Student: Which surface of the target does the binder cover?

Tutor: The target is the bacterial ascorbate-specific phosphotransferase enzyme IIB component. The site is mostly loops, including both ends of the chain, with some helix and a little strand. All structures and effects here come from computation, not experiment.

Student: The target sequence is: MKIMAVCGSGLGSSFMMEMNIKKVLAKLGVEAEVSHTDLSSVVADDADLFVMAKDIAASSNVPKEKLIVVKNIVGLAEFEEKLTAYFNQ

The binder is a nanobody, numbered sequentially along its chain, and starts as: EVQLVESGGGLVQPGGSLRLSCAASGFTGPGYYLGWFRQAPGQEREFVAWILIIGGKTYYSDSAKGRFTISRDNAKNTVYLQMNSLKPEDTGVYFCAKRTLLIRDLNEASSWGQGTQVTVSS

This is the structural model for those sequences.
């Protein structure tokens, strides 16, 4: 499974999101390839799951089924909550 | 509530083919596996195949590799097991199963169908 963090600008923001995703995956014991990109480079087939900030997600054409929206890209608890819910479907 | 309904079982000669279907309902999204197990008379239920609904990654048991193919039709919320080159030892009840991504054991499922009988005999 491939997970991609998407930011609107700056590699630092998407790298931070990638780090949060990796921390949550390690805690949950889920294996996945995690990467990051910016919104202008997003292709829906490039990953199985996308994680984006709310305003970035609104500008995206990624299908809702493949999309996790976060409000706070630095908040590890929000990433944990939303990834856990997605993986426990 | 999630429901899994199998179809496509039947009687087939050795060397023949069958395609099983599992219609799944009650979803909230594609973040799970659907798959197949089988149980021969007097045997424990054994893993056959999984498909991750998001992204389509597949896993097969050693006995299924090369002869069986799991596939999905997300528009119909249905998965298929194409079984080719069937042998008498493939006889059994085939169960559709669902697994969350949090369950790491390939032999564990969170939901089961009722099963469909497959009989391979001349």
């Amino acid at each position: 499974m491939k997970i991609m963090a998407v930011c609107g600008s700056g590699l630092g923001s998407s790298f931070m999101m990638e780090m949060n995703i990796k921390k949550v995956l390690a805690k949950l014991g889920v294996e996945a390839e995690v990467s990051h990109t910016d919104l202008s480079s997003v292709v829906a087939d490039d990953a199985d799951l996308f994680v984006m900030a709310k305003d970035i997600a609104a500008s995206s054409n990624v299908p809702k089924e493949k999309l996790i929206v976060v409000k706070n890209i630095v908040g590890l608890a929000e990433f944990e909550e939303k990834l856990t819910a997605y993986f426990n479907q | 509530e999630v429901q899994l309904v199998e179809s496509g079982g039947g009687l087939v000669q050795p060397g023949g083919s069958l395609r099983l279907s599992c219609a799944a309902s009650g979803f909230t999204g594609p973040g799970y596996y659907l798959g197949w197990f089988r149980q021969a008379p007097g045997q424990e239920r054994e893993f056959v195949a999984w498909i991750l609904i998001i992204g389509g990654k597949t896993y097969y048991s050693d006995s299924a590799k090369g002869r069986f193919t799991i596939s999905r039709d997300n528009a119909k919320n249905t998965v298929y097991l194409q079984m080719n080159s069937l042998k008498p030892e493939d006889t059994g009840v085939y169960f559709c199963a669902k697994r969350t991504l949090l369950i790491r054991d390939l032999n564990e499922a969170s939901s089961w169908g009722q099963g469909t009988q497959v009989t391979v005999s001349s």

What does threonine in place of Leu52, in the binder's CDR2, do?

Tutor: That mutant ranks lower, so leucine stays. Threonine is smaller and more polar, but neither design docks reliably, so contacts offer no explanation.

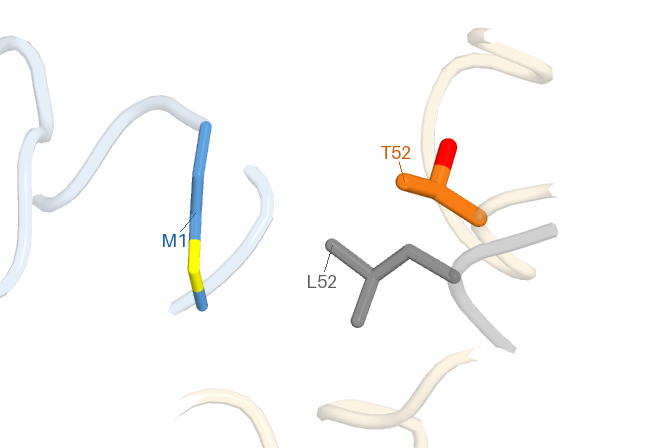
Threonine in place of binder Leu52 with target Met1, showing the old side chain gray, the new one orange and the target blue. In every panel, a dashed line is a polar contact in that particular model; the text counts only contacts that most of the models share.

Student: And methionine in place of Pro30 in CDR1, with lysine in place of Arg104 in CDR3?

Tutor: The pair ranks higher and becomes the working design. A credible pose appears: binder Met30 rests against target Glu65 and hydrogen-bonds through its backbone to target Tyr86, while binder Lys104 bonds to the backbone of target Gly29. Removing proline frees a backbone NH, which may help, but neither substitution can take the credit alone.

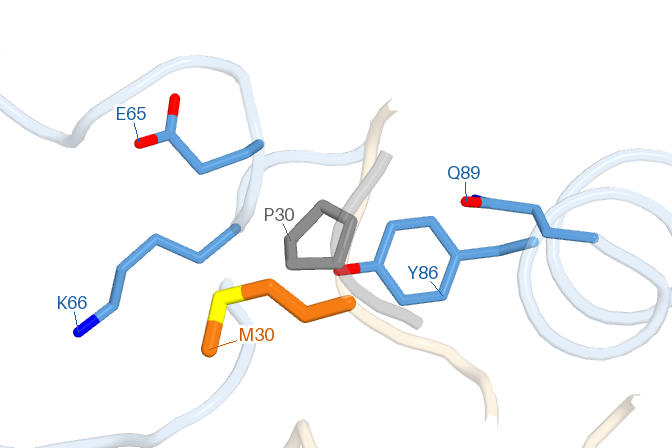
Methionine in place of binder Pro30, with target Glu65, Lys66, Tyr86 and Gln89.

Student: What about histidine in place of the binder's own Gly29, in CDR1?

Tutor: It is predicted to be deleterious. Glycine only grazes target Glu65, Tyr86 and Gln89, and with histidine the placement becomes uncertain. Perhaps a ring needs more room than is available.

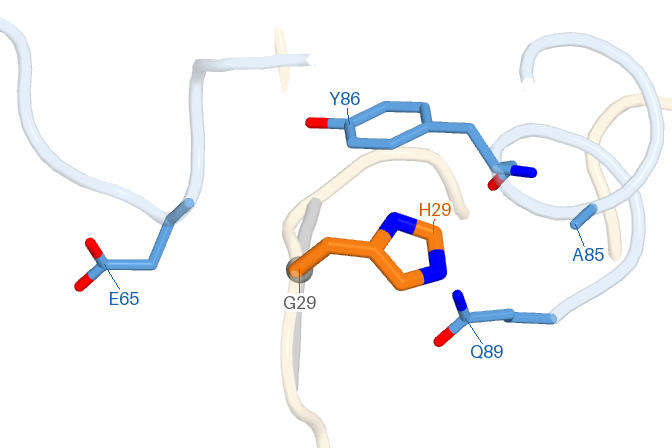
Histidine in place of binder Gly29, with target Glu65, Tyr86 and Gln89.

Student: Glutamine in place of Gly29, then, with leucine in place of Tyr32 in the same loop?

Tutor: This mutant ranks far lower. Binder Tyr32 lightly brushes target Gln89 beforehand, and no dependable pose remains afterward. Crowding at position 29 or loss of the aromatic ring could be responsible.

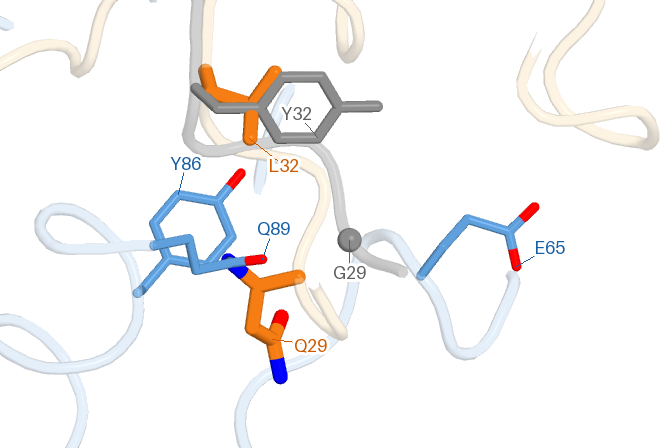
Glutamine and leucine in place of binder Gly29 and Tyr32, with target Glu65, Tyr86 and Gln89.

Student: How does phenylalanine in place of Leu102, in CDR3, fare?

Tutor: A much weaker binder is expected. Leucine lies against target Phe87 and Asn88 and shares a backbone hydrogen bond with Phe87. Phenylalanine is also hydrophobic, but its larger, rigid ring may not fit, and the mutant has no clear docking position.

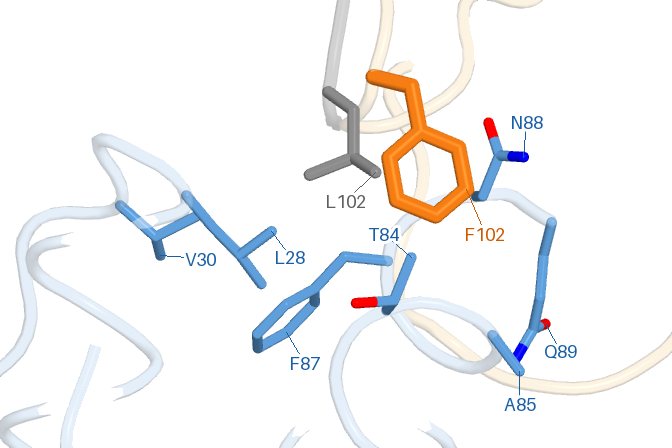
Phenylalanine in place of binder Leu102, overlaid on the earlier pose, with target Phe87 and Asn88.

Student: Suppose that substitution comes with tyrosine in place of Gly55, in CDR2?

Tutor: The result is far inferior by the score. Glycine sits just within reach of target Asp48, while the mutant cannot be placed reliably. Phenylalanine alone already causes a large drop, so tyrosine's own effect is unknown.

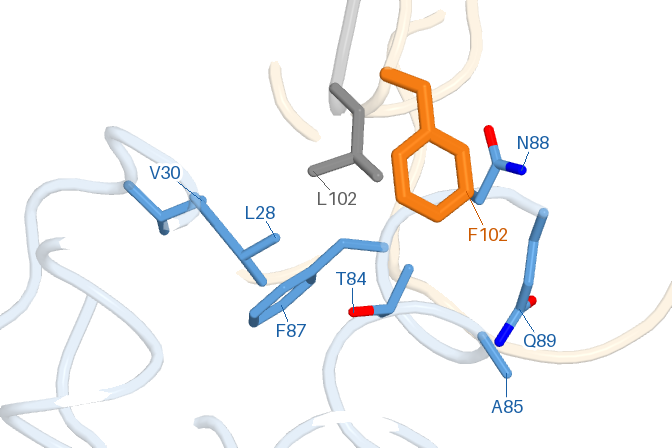
Phenylalanine in place of binder Leu102 in the double mutant, overlaid on the earlier pose, with target Phe87 and Asn88.

Student: What happens with glutamine in place of Lys98, in CDR3?

Tutor: It is predicted to be strongly deleterious. Lysine hydrogen-bonds to the backbone of target Gln89, and the pose becomes doubtful without it. Gln89 ends the chain, so a long, positive side chain may suit its terminal carboxylate better than a shorter, neutral one.

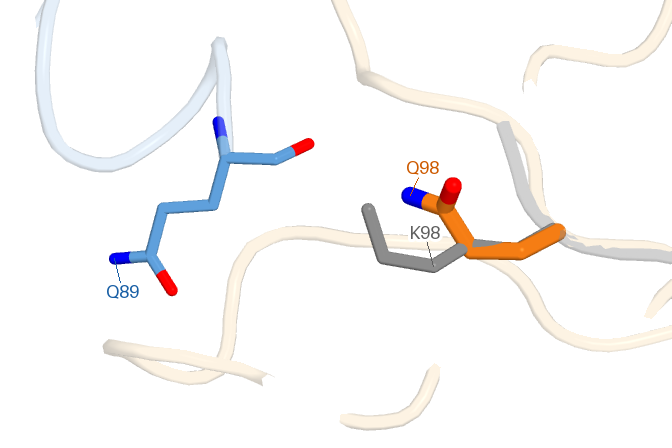
Glutamine in place of binder Lys98, overlaid on the earlier pose, with target Gln89.

Student: And tyrosine in place of Leu102?

Tutor: That ranks far lower. Leucine's fit against target Phe87 and Asn88 gives way to an unsettled pose. Both aromatic replacements behave alike, suggesting that shape matters here as well as hydrophobicity.

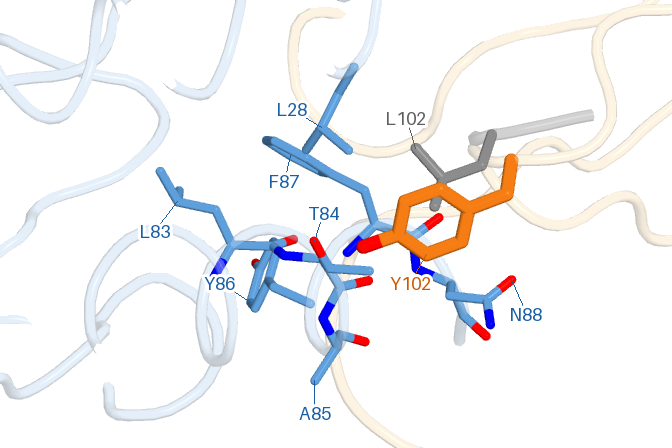
Tyrosine in place of binder Leu102, overlaid on the earlier pose, with target Leu28, Phe87 and Asn88.

Student: What of serine in place of Gly29, plus serine in place of Thr100 in CDR3?

Tutor: This mutant is superior by the score, and both substitutions carry forward. Binder Ser29 nestles against target Tyr86 and hydrogen-bonds to its backbone and to target Gln89. Binder Ser100 keeps threonine's packing against target Asn88 and adds a hydrogen bond to it. Target Gln89 also gains packing from binder Phe27 and hydrogen bonds from binder Thr28. Small hydroxyl side chains plausibly bond here without crowding, though their separate contributions are unknown.

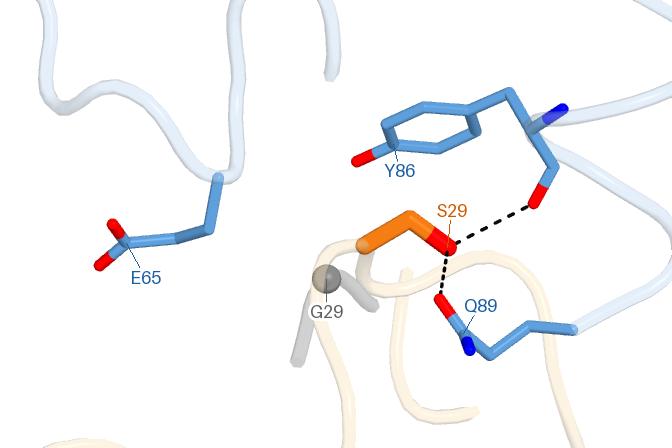
Serine in place of binder Gly29, with target Glu65, Tyr86 and Gln89.

Student: How about valine in place of Ile54 in CDR2, with isoleucine in place of Lys104?

Tutor: Together they are predicted to be highly deleterious. Binder Ile54 contacts target Met1, Asp48, Leu49 and Tyr86, and binder Lys104 bonds to the backbone of target Gly29. Valine has less reach, and isoleucine's side chain cannot hydrogen-bond, so either might explain why the mutant lacks a trustworthy pose.

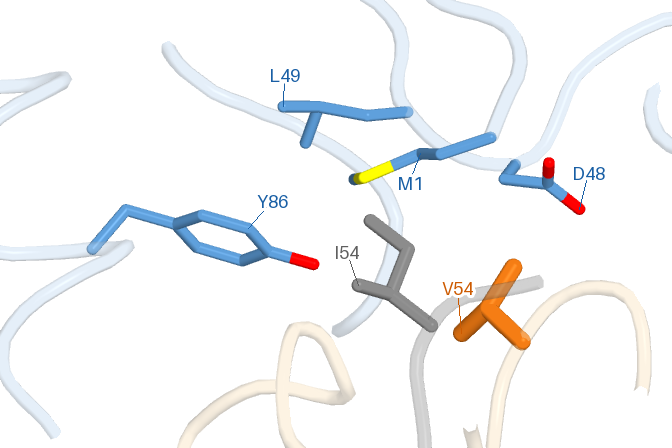
Valine in place of binder Ile54, with target Met1, Asp48, Leu49 and Tyr86.

Student: And aspartate in place of Gly55?

Tutor: It is expected to be a stronger binder and becomes the working design. Where glycine skims target Asp48, aspartate leans on target Met1 and hydrogen-bonds to its backbone. A negative charge may suit that amino terminus. Elsewhere, binder Ser29 gains packing with target Gln89, and binder Met30 with target Lys66. Binder Phe27 and Tyr32 lose theirs with target Gln89, as does binder Ile54 with target Leu49.

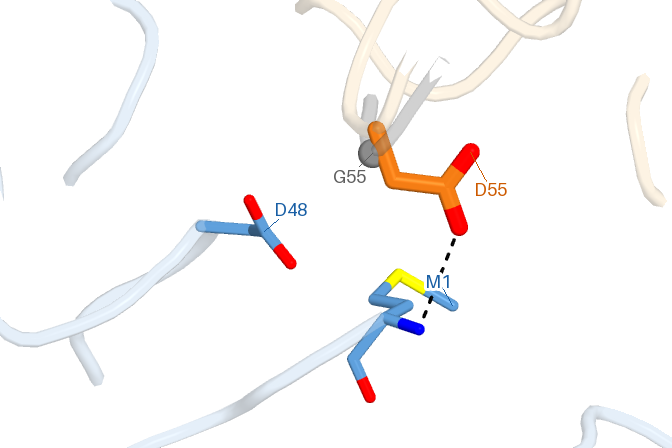
Aspartate in place of binder Gly55, with target Met1 and Asp48.

Student: What does histidine in place of Met30 do?

Tutor: It ranks far lower. The backbone bond to target Tyr86 and the contact with target Glu65 persist, but packing against target Lys66 disappears. Flexible methionine probably follows the carbon stems of those charged residues better than a ring can.

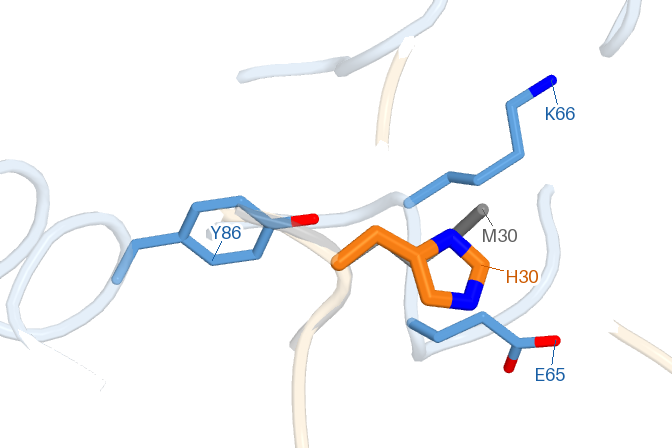
Histidine in place of binder Met30, with target Glu65, Lys66 and Tyr86.

Student: And asparagine in place of Leu101, in CDR3?

Tutor: That is predicted to be about neutral, and leucine is retained. Both residues contact target Phe87 and pair with its backbone. Asparagine loses target Val30, but binder Lys57 gains a salt bridge to target Glu31, and binder Lys104 settles against target Gly29. These changes may offset each other.

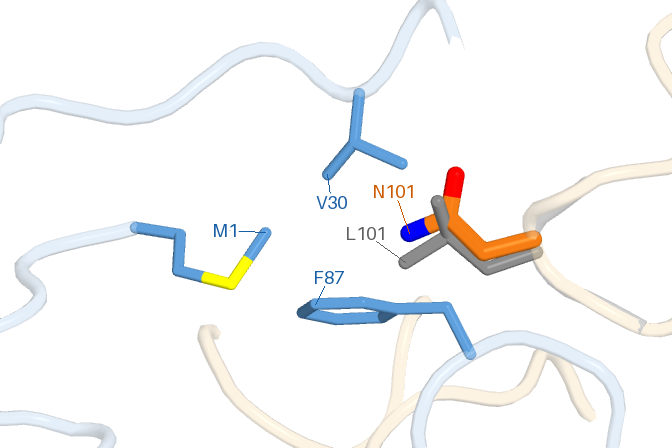
Asparagine in place of binder Leu101, with target Met1, Val30 and Phe87.

Student: How does glutamate in place of Met30 compare?

Tutor: By the score it is far inferior. The binder adopts a different pose, with this residue leaving target Glu65, Lys66 and Tyr86 for packing and a backbone bond with target Lys27. Repulsion from Glu65 is a plausible cause.

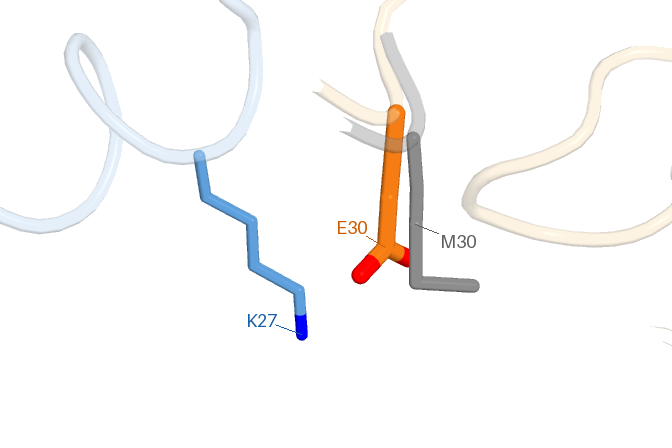
Glutamate in place of binder Met30, with target Lys27 and the old binder overlaid on the new pose.

Student: What about histidine in place of Phe27, in CDR1?

Tutor: A weaker binder is expected. Phenylalanine makes marginal contact with target Gln89, histidine makes no lasting contact, and binder Ser100 loses its hydrogen bond to target Asn88. Phenylalanine may therefore help by supporting the binding loops.

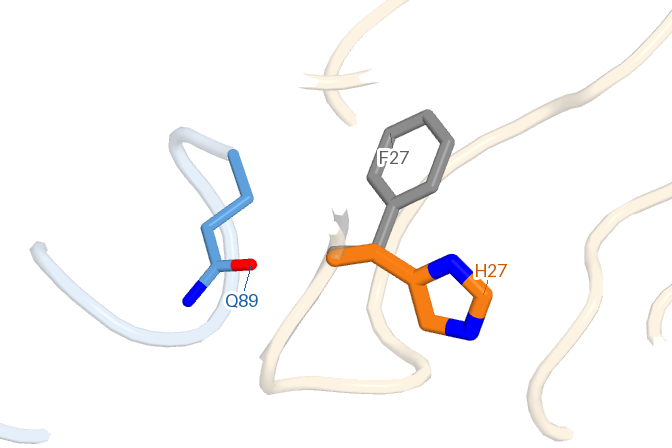
Histidine in place of binder Phe27, with target Gln89.

Student: And that histidine together with tryptophan in place of Leu101?

Tutor: The pair ranks far lower than the working design. Tryptophan keeps leucine's contacts and reaches target Met1, while histidine again has no stable contact. Binder Ser100 loses the same bond, and binder Lys104 also loses its bond to target Gly29. The bulky ring might displace CDR3, though tryptophan is not assessed alone.

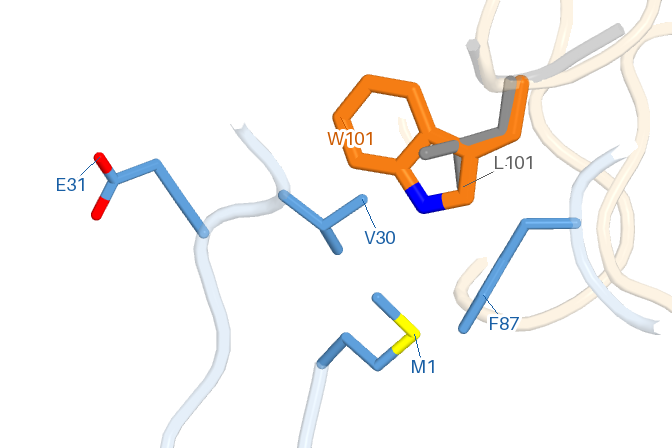
Tryptophan in place of binder Leu101, with target Met1, Val30, Glu31 and Phe87.

Student: Which design is best overall?

Tutor: The one carrying Ser29, Met30, Asp55, Ser100 and Lys104. It ranks far higher than the start and has a confidently predicted interface. Its sequence is: EVQLVESGGGLVQPGGSLRLSCAASGFTSMGYYLGWFRQAPGQEREFVAWILIIDGKTYYSDSAKGRFTISRDNAKNTVYLQMNSLKPEDTGVYFCAKRSLLIKDLNEASSWGQGTQVTVSS

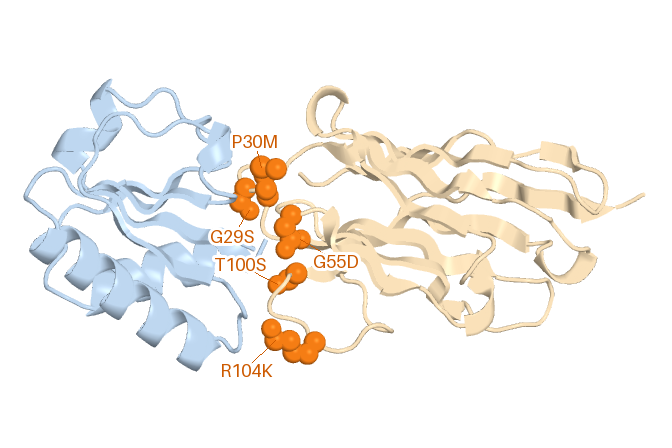
The whole final complex, with the target pale blue, the binder pale orange and side chains that differ from the start as orange spheres.

Student: So what does this target want from a binder?

Tutor: The predictions favor hydrogen bonds along the target's tail, Tyr86 to Gln89. The binder supplies them through small hydroxyl residues at Thr28, Ser29 and Ser100, the long, positive Lys98, and the backbone at position 101, where leucine or asparagine serves.

Around these, they favor flexible, nonpolar Met30 against target Glu65 and Lys66, and aliphatic Leu102 against target Phe87 and Asn88. The binder's hydrophobic Ile54 and acidic Asp55 cover target Met1, and its Lys104 donates a bond to target Gly29, although Ile54 and Lys104 are never varied alone.

In the binder, the predictions argue against aromatic rings at 102, histidine or glutamate at 30, glutamine at 98, histidine at 27 and, probably, large side chains at 29.